How does a protein grip a surface crowded with arginines, each charged at the tip but hydrocarbon along the stem, with nonpolar side chains lying among them? That is the problem this site on a DUF5615 domain-containing protein from Bacteroidota poses for a nanobody. Every structure and outcome here is computed, and none comes from an assay.

The target sequence: MKILANENFPKASIQWLRERHVDIISVGEHYSGSKDEEVMNLAIQENRTILTFDRDYGELIFKKGYKPLAGVVYFRWNSFTPEAPGQFIHELLTNADVQLTGNFSVIDENFIIRQRKI

The starting nanobody: QVQLQESGGGLVQAGGSLRLSCAASGSILDDSRITWYRQAPGKQREWVATMYSDGSKKYASSVEGRFTLSRDNAKNTVYLQMNSLKPEDTAVYYCNLDDLIDDYWGQGTQVTVSS

Residues are numbered sequentially along each chain, without antibody conventions. Every substitution is made in the binder, on the best design so far, called the parent.

## Asp103Ile

The binder's Asp103, in CDR3, forms a salt bridge with target Arg76. Does Asp103Ile bind better or worse than the parent?

Better, by prediction, and it becomes the parent. Ile103 rests against Arg76, and binder Leu29 gains contact with target Lys63. Nonpolar contact with this arginine may be worth more here than an ion pair competing with water.

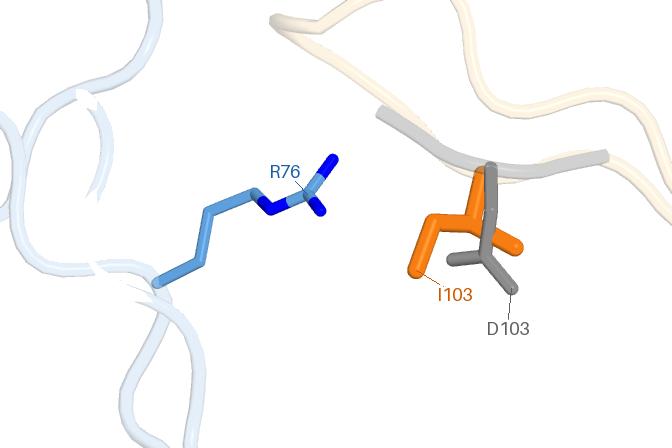
Asp103Ile beside target Arg76, with the old side chain gray, the new one orange and the target blue. In every panel, a dashed line is a polar contact in that particular model; some don't hold up in repeat predictions, and the text doesn't count them.

## Arg33Tyr

In CDR1, binder Arg33 lies against target Arg114, positive beside positive. Would Arg33Tyr give us a better binder?

Yes, a better predicted binder, and we keep it. Tyr33 still meets Arg114 and hydrogen-bonds to the backbone of target Gln115, probably relieving repulsion too. Elsewhere, binder Asp31 and Asp99 engage target Arg116 and binder Leu100 reaches Gln115, while the Leu29 contact and backbone hydrogen bonds to target Arg114 and Arg76 disappear.

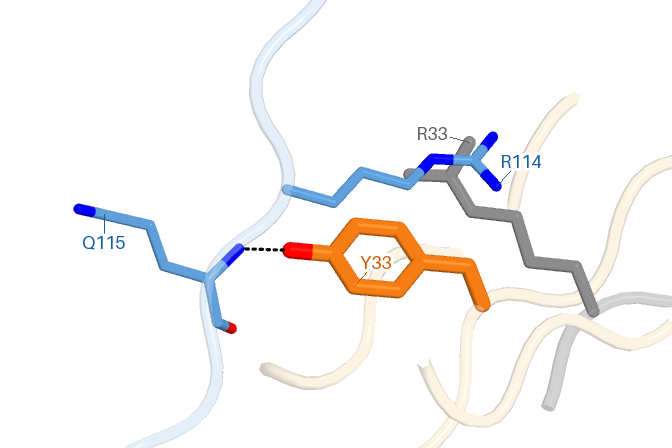
Arg33Tyr with target Arg114 and Gln115.

## Ile101Glu + Ile103Tyr

In CDR3, Ile101 sits against the target's helical Gly58, Glu59 and Phe62, while binder Ile103 touches target Arg76. Tighter or looser after Ile101Glu + Ile103Tyr?

Far looser, the model predicts, and no reliable binding arrangement emerges. Glutamate near Glu59 could be repelled, but this mutant cannot separate the two substitutions.

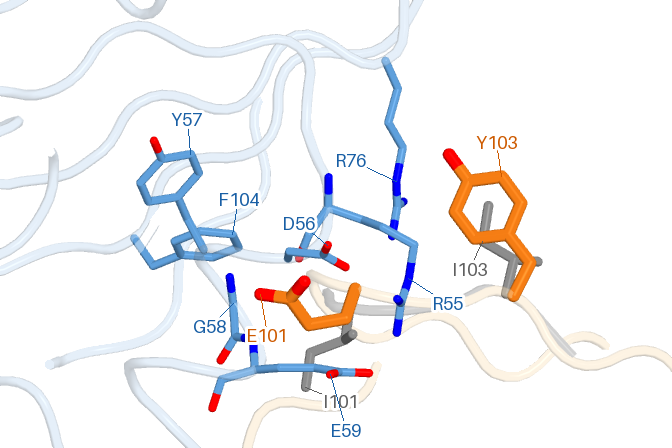
Ile101Glu + Ile103Tyr laid onto the parent's pose, near target residues including Arg55, Gly58, Glu59 and Arg76.

## Asp31Glu

Asp31, in CDR1, lies against target Arg116 and forms a salt bridge with it. What does Asp31Glu do to the strength of the complex?

Nothing notable is predicted, so Asp31 stays. Glutamate makes the same contacts, suggesting that the flexible arginine accommodates an extra methylene.

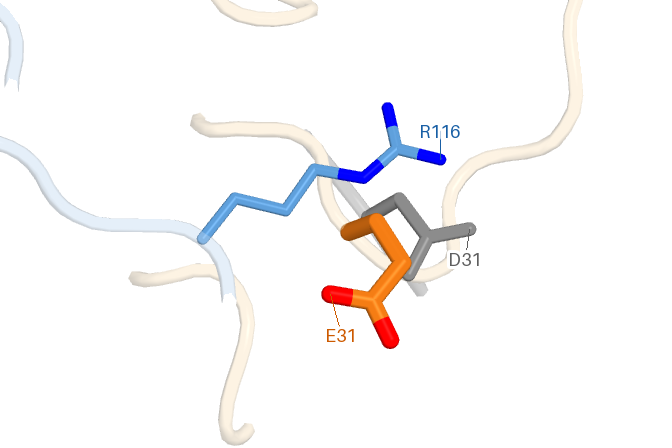
Asp31Glu beside target Arg116.

## Ile103Tyr

Binder Ile103 leans on target Arg76. True or false: Ile103Tyr alone would boost affinity?

False; predicted affinity falls steeply. Tyr103 touches and hydrogen-bonds to Arg76, but binder Ile101 loses contact with target Glu59. Perhaps the ring displaces the loop. This substitution could account for the earlier double mutant's drop, leaving the effect of Ile101Glu unknown.

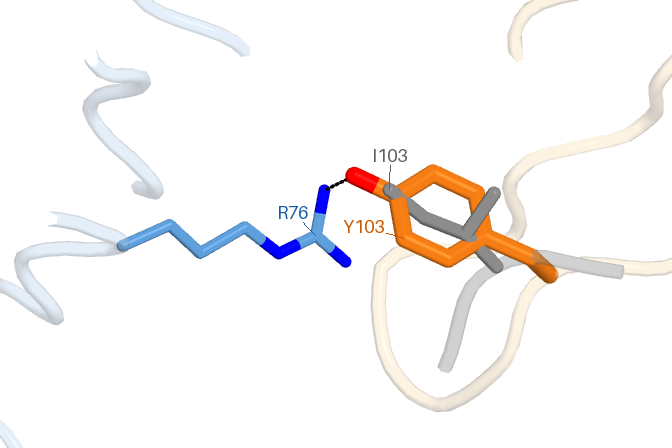
Ile103Tyr beside target Arg76.

## Ser53Ile

Ser53, in CDR2, only grazes target Gln115. If we swap in Ser53Ile, does the binder hold on any differently?

Yes, it is predicted to hold on better, and the substitution carries forward. Ile53 settles against target Arg116, where a larger, nonpolar side chain plausibly covers surface that serine leaves exposed.

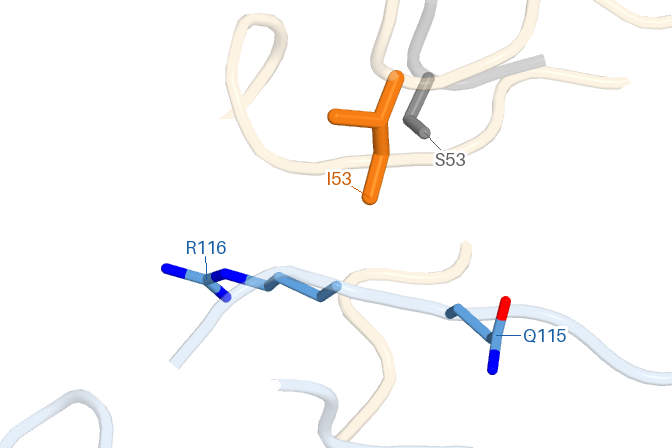
Ser53Ile with target Gln115 and Arg116.

## Tyr33Gln

Binder Tyr33 contacts target Arg114 and hydrogen-bonds to the Gln115 backbone. Does Tyr33Gln bind better or worse?

Worse; computed binding drops. Gln33 hydrogen-bonds to Arg114, but binder Thr35 loses its own bond there. Binder Ile53 and Leu100 also leave target Arg116, although binder Asp102 gains packing with target Arg55. Tyrosine apparently offers more than the absence of positive charge.

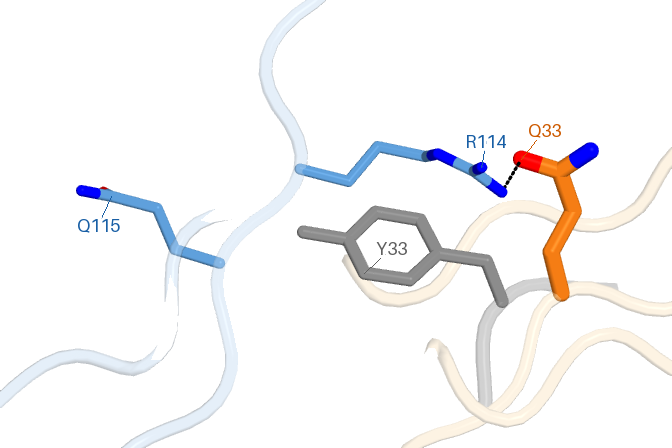
Tyr33Gln with target Arg114 and Gln115.

## Ile103Trp

The parent's Ile103 contacts only target Arg76. Would Ile103Trp make a better binder?

No, a far worse one in the prediction. Tryptophan spans target Arg55 and Arg76, and binder Ile101 gains contacts with target Arg55 and Lys63, yet binder Asp31 loses its salt bridge to target Arg116. As with tyrosine, a bulky ring here may shift the binder at a cost elsewhere.

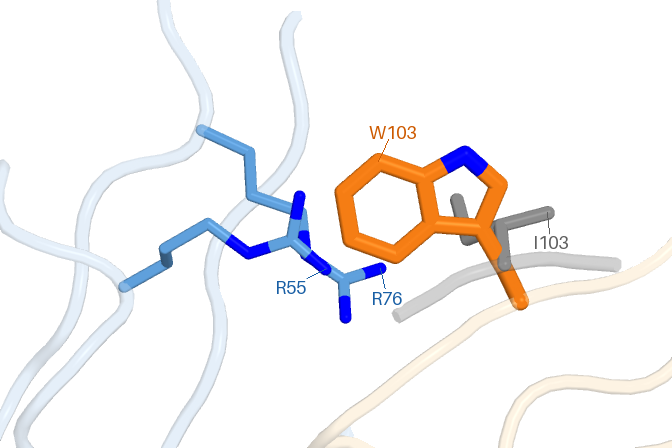
Ile103Trp with target Arg55 and Arg76.

## Asp98Trp

Asp98, in CDR3, forms salt bridges with target Arg76 and Arg114. Is binding tighter or looser after Asp98Trp?

Much looser, by prediction, and the binder cannot be placed with confidence. Lost charge, added bulk or both could be responsible.

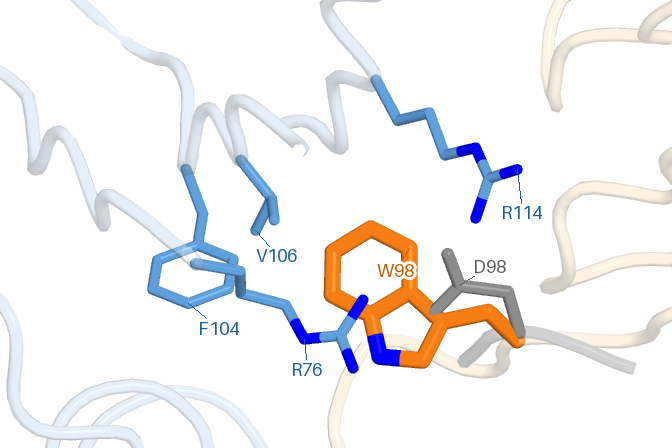
Asp98Trp with target Arg76, Phe104, Val106 and Arg114.

## Leu100Asn

Leu100, in CDR3, nestles among the target's strand residues Phe104, Val106, Arg114, Gln115 and Arg116. What does Leu100Asn do to the complex?

It weakens it in the model. Asn100 retains much of the packing and hydrogen-bonds to the backbones of Phe104 and Arg114. Those bonds probably fail to repay the cost of pulling an amide out of water and onto a nonpolar patch.

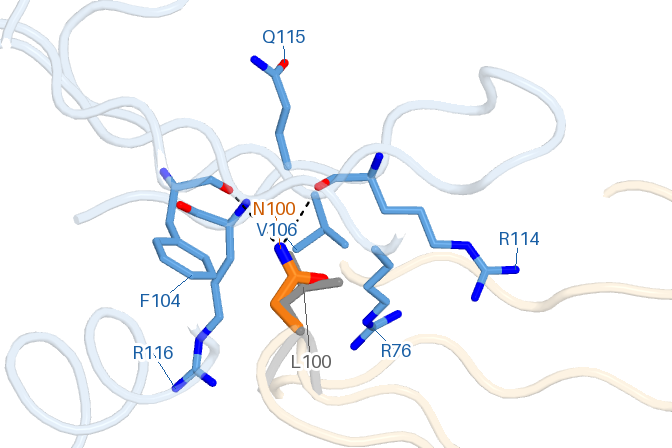
Leu100Asn with target Arg76, Phe104, Val106 and Arg114 through Arg116.

## Leu29Val + Tyr52Asp

Neither Leu29 in CDR1 nor Tyr52 in CDR2 touches the target consistently. True or false: Leu29Val + Tyr52Asp would raise affinity?

True, predicted affinity rises, and both substitutions join the parent. Neither new residue makes a lasting contact, so contacts do not explain the gain. Added negative charge might suit this positive site at a distance, but neither substitution can be credited alone.

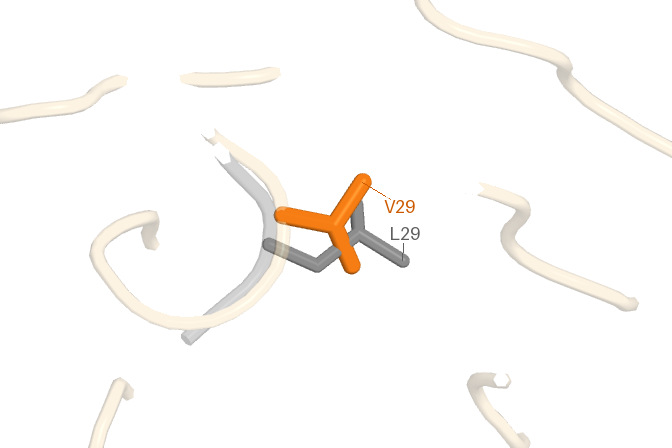
Leu29Val, with no target residue near enough to draw.

## Asp98Gln

Binder Asp98 pairs its charge with target Arg76 and Arg114. Does Asp98Gln change the binder's hold?

Yes, it loses much of its predicted hold, with no dependable pose. Glutamine can hydrogen-bond and is much smaller than tryptophan, so suspicion falls on the missing charge.

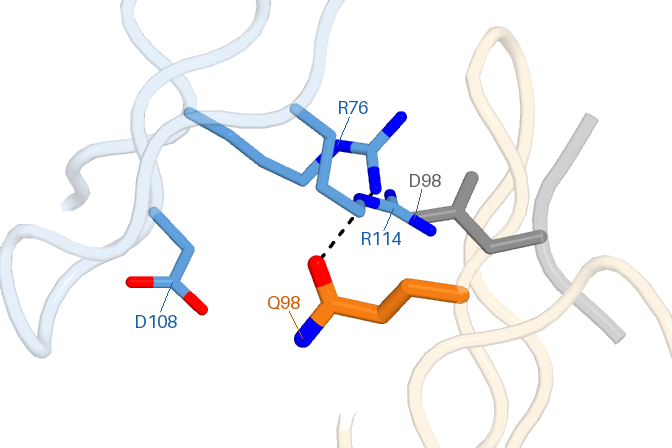
Asp98Gln with target Arg76, Asp108 and Arg114.

## Asp31Glu in the current parent

The parent has since acquired Ile53, Val29 and Asp52, and its Asp31 still pairs with target Arg116. Does Asp31Glu now bind better or worse?

Neither; predicted binding is about the same, and aspartate remains. Packing and salt bridge both persist, so either acid seems to serve.

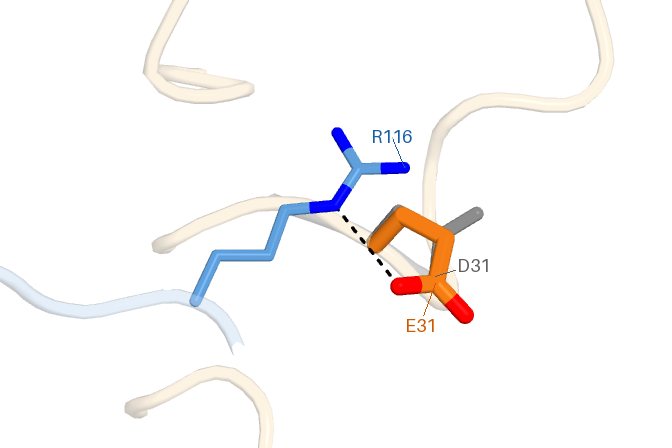
Asp31Glu next to target Arg116.

## Asp99Leu + Ile101Leu

In CDR3, Asp99 makes a backbone hydrogen bond with target Arg116, and binder Ile101 covers target Gly58, Glu59 and Phe62. Would Asp99Leu + Ile101Leu improve on the parent?

No, it is predicted to bind far worse. Leu99 scarcely reaches Arg116, and binder Asp31 and Ile53 lose that arginine altogether. Leu101 trades Phe62 for target Arg55 and Phe104. Despite new backbone hydrogen bonds to target Arg55 and Arg76, the loop seems less well seated, and either substitution could be the cause.

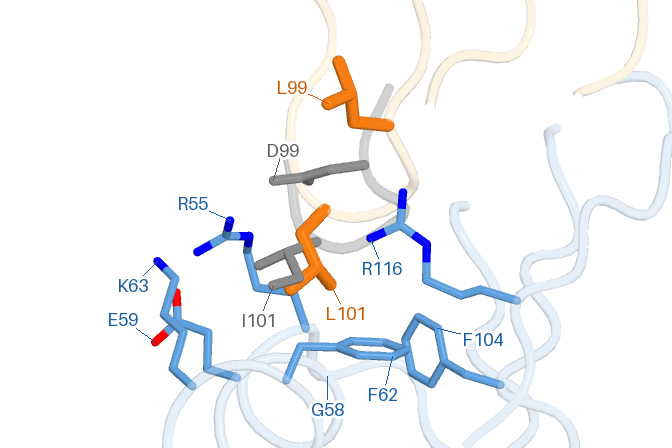
Asp99Leu + Ile101Leu with target residues including Arg55, Phe62, Phe104 and Arg116.

## Asp98Ser

Consider binder Asp98, bridging target Arg76 and Arg114. Tighter or looser with Asp98Ser?

Far looser in the calculation, again without a trustworthy pose. Large, medium and small neutral replacements all fare badly, which points to a need for the carboxylate.

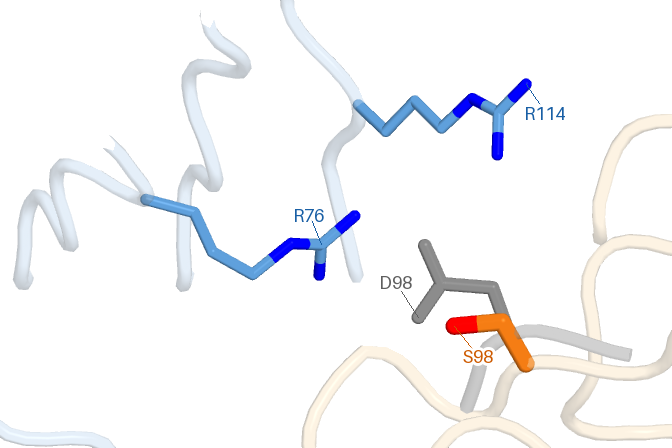
Asp98Ser with target Arg76 and Arg114.

## Leu100Gln

Binder Leu100 lies on target Phe104, Val106 and Arg114 through Arg116. How does Leu100Gln affect the strength of the complex?

It is predicted to weaken it greatly. Gln100 keeps those neighbors except Gln115 and hydrogen-bonds to the Arg114 backbone. As with asparagine, a polar group can occupy the spot but appears poorly matched to it.

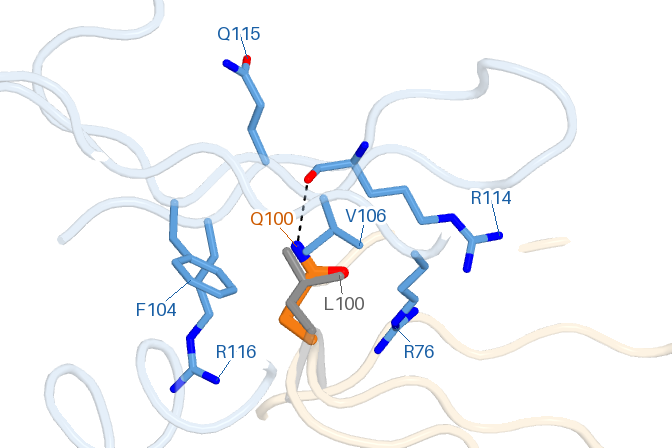
Leu100Gln with target Arg76, Phe104, Val106 and Arg114 through Arg116.

## Thr50Ser

Thr50, in CDR2, just brushes target Arg114. True or false: Thr50Ser would increase affinity?

False; computed affinity stays level, and the parent keeps threonine. Ser50 has no persistent target contact, suggesting that the lost methyl group contributes little.

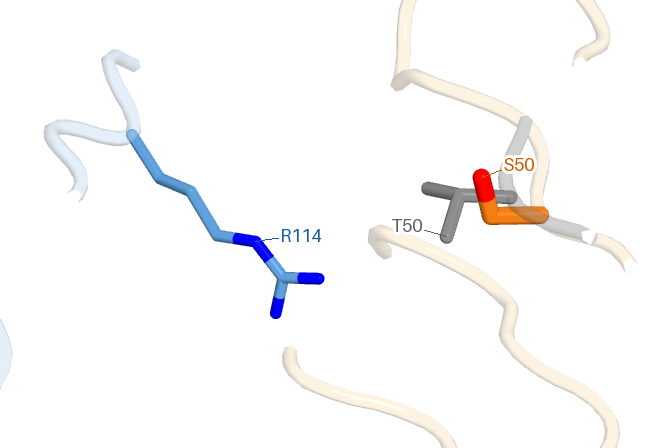
Thr50Ser near target Arg114.

## Ile101Tyr

Binder Ile101 rests on the target helix at Gly58, Glu59 and Phe62. With Ile101Tyr, does the binder hold on any differently?

Yes, its predicted hold weakens sharply. Tyr101 reaches target Arg55 and Lys63 and makes a backbone hydrogen bond to Arg55, but gives up Phe62. The Leu101 double mutant also loses Phe62, hinting that isoleucine's shape suits this stretch of helix.

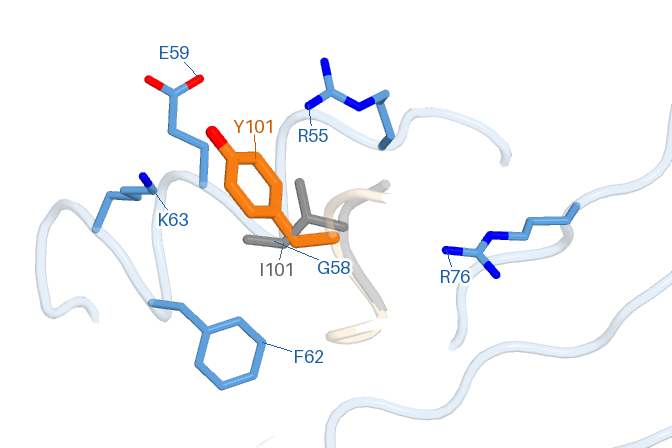
Ile101Tyr with target Arg55, Gly58, Glu59, Phe62, Lys63 and Arg76.

## What this target wants

The best design carries Leu29Val + Arg33Tyr + Tyr52Asp + Ser53Ile + Asp103Ile. It is predicted to bind far better than the starting nanobody, with a confidently modeled interface.

Its sequence: QVQLQESGGGLVQAGGSLRLSCAASGSIVDDSYITWYRQAPGKQREWVATMDIDGSKKYASSVEGRFTLSRDNAKNTVYLQMNSLKPEDTAVYYCNLDDLIDIYWGQGTQVTVSS

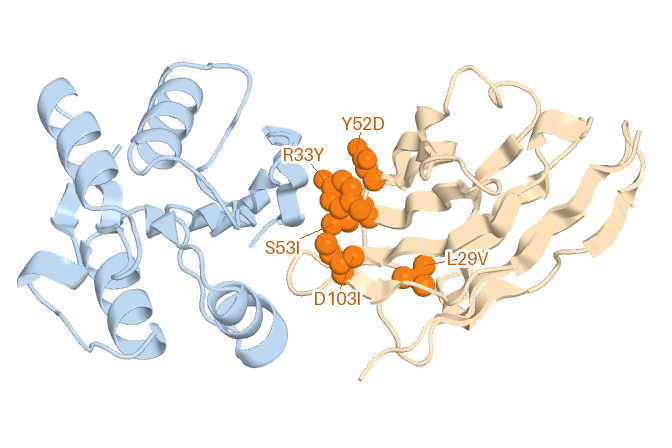
The whole final complex, with the target pale blue, the binder pale orange and side chains that differ from the start as orange spheres.

The predictions favor a CDR3 that combines charge with nonpolar fit: aspartate at 98 for target Arg76 and Arg114, leucine at 100 for the patch around target Phe104 and Val106, isoleucine at 101 against the helix, and isoleucine at 103 along Arg76. Binder Asp99 supplies a backbone hydrogen bond to target Arg116 and binder Asp102 a salt bridge to target Arg55, though neither is tested alone.

Around this core, they favor tyrosine at 33 against target Arg114, which binder Thr35 also hydrogen-bonds, and isoleucine at 53 with either acid at 31 beside target Arg116. Binder Val29 and Asp52 are favored together, for reasons unresolved.

What should we avoid? The predictions argue against arginine or glutamine at 33, neutral residues at 98, amides at 100, and aromatic rings at 101 or 103. Several of these substitutions add hydrogen bonds and still lower predicted binding, so weigh each new contact against what the rest of the interface gives up.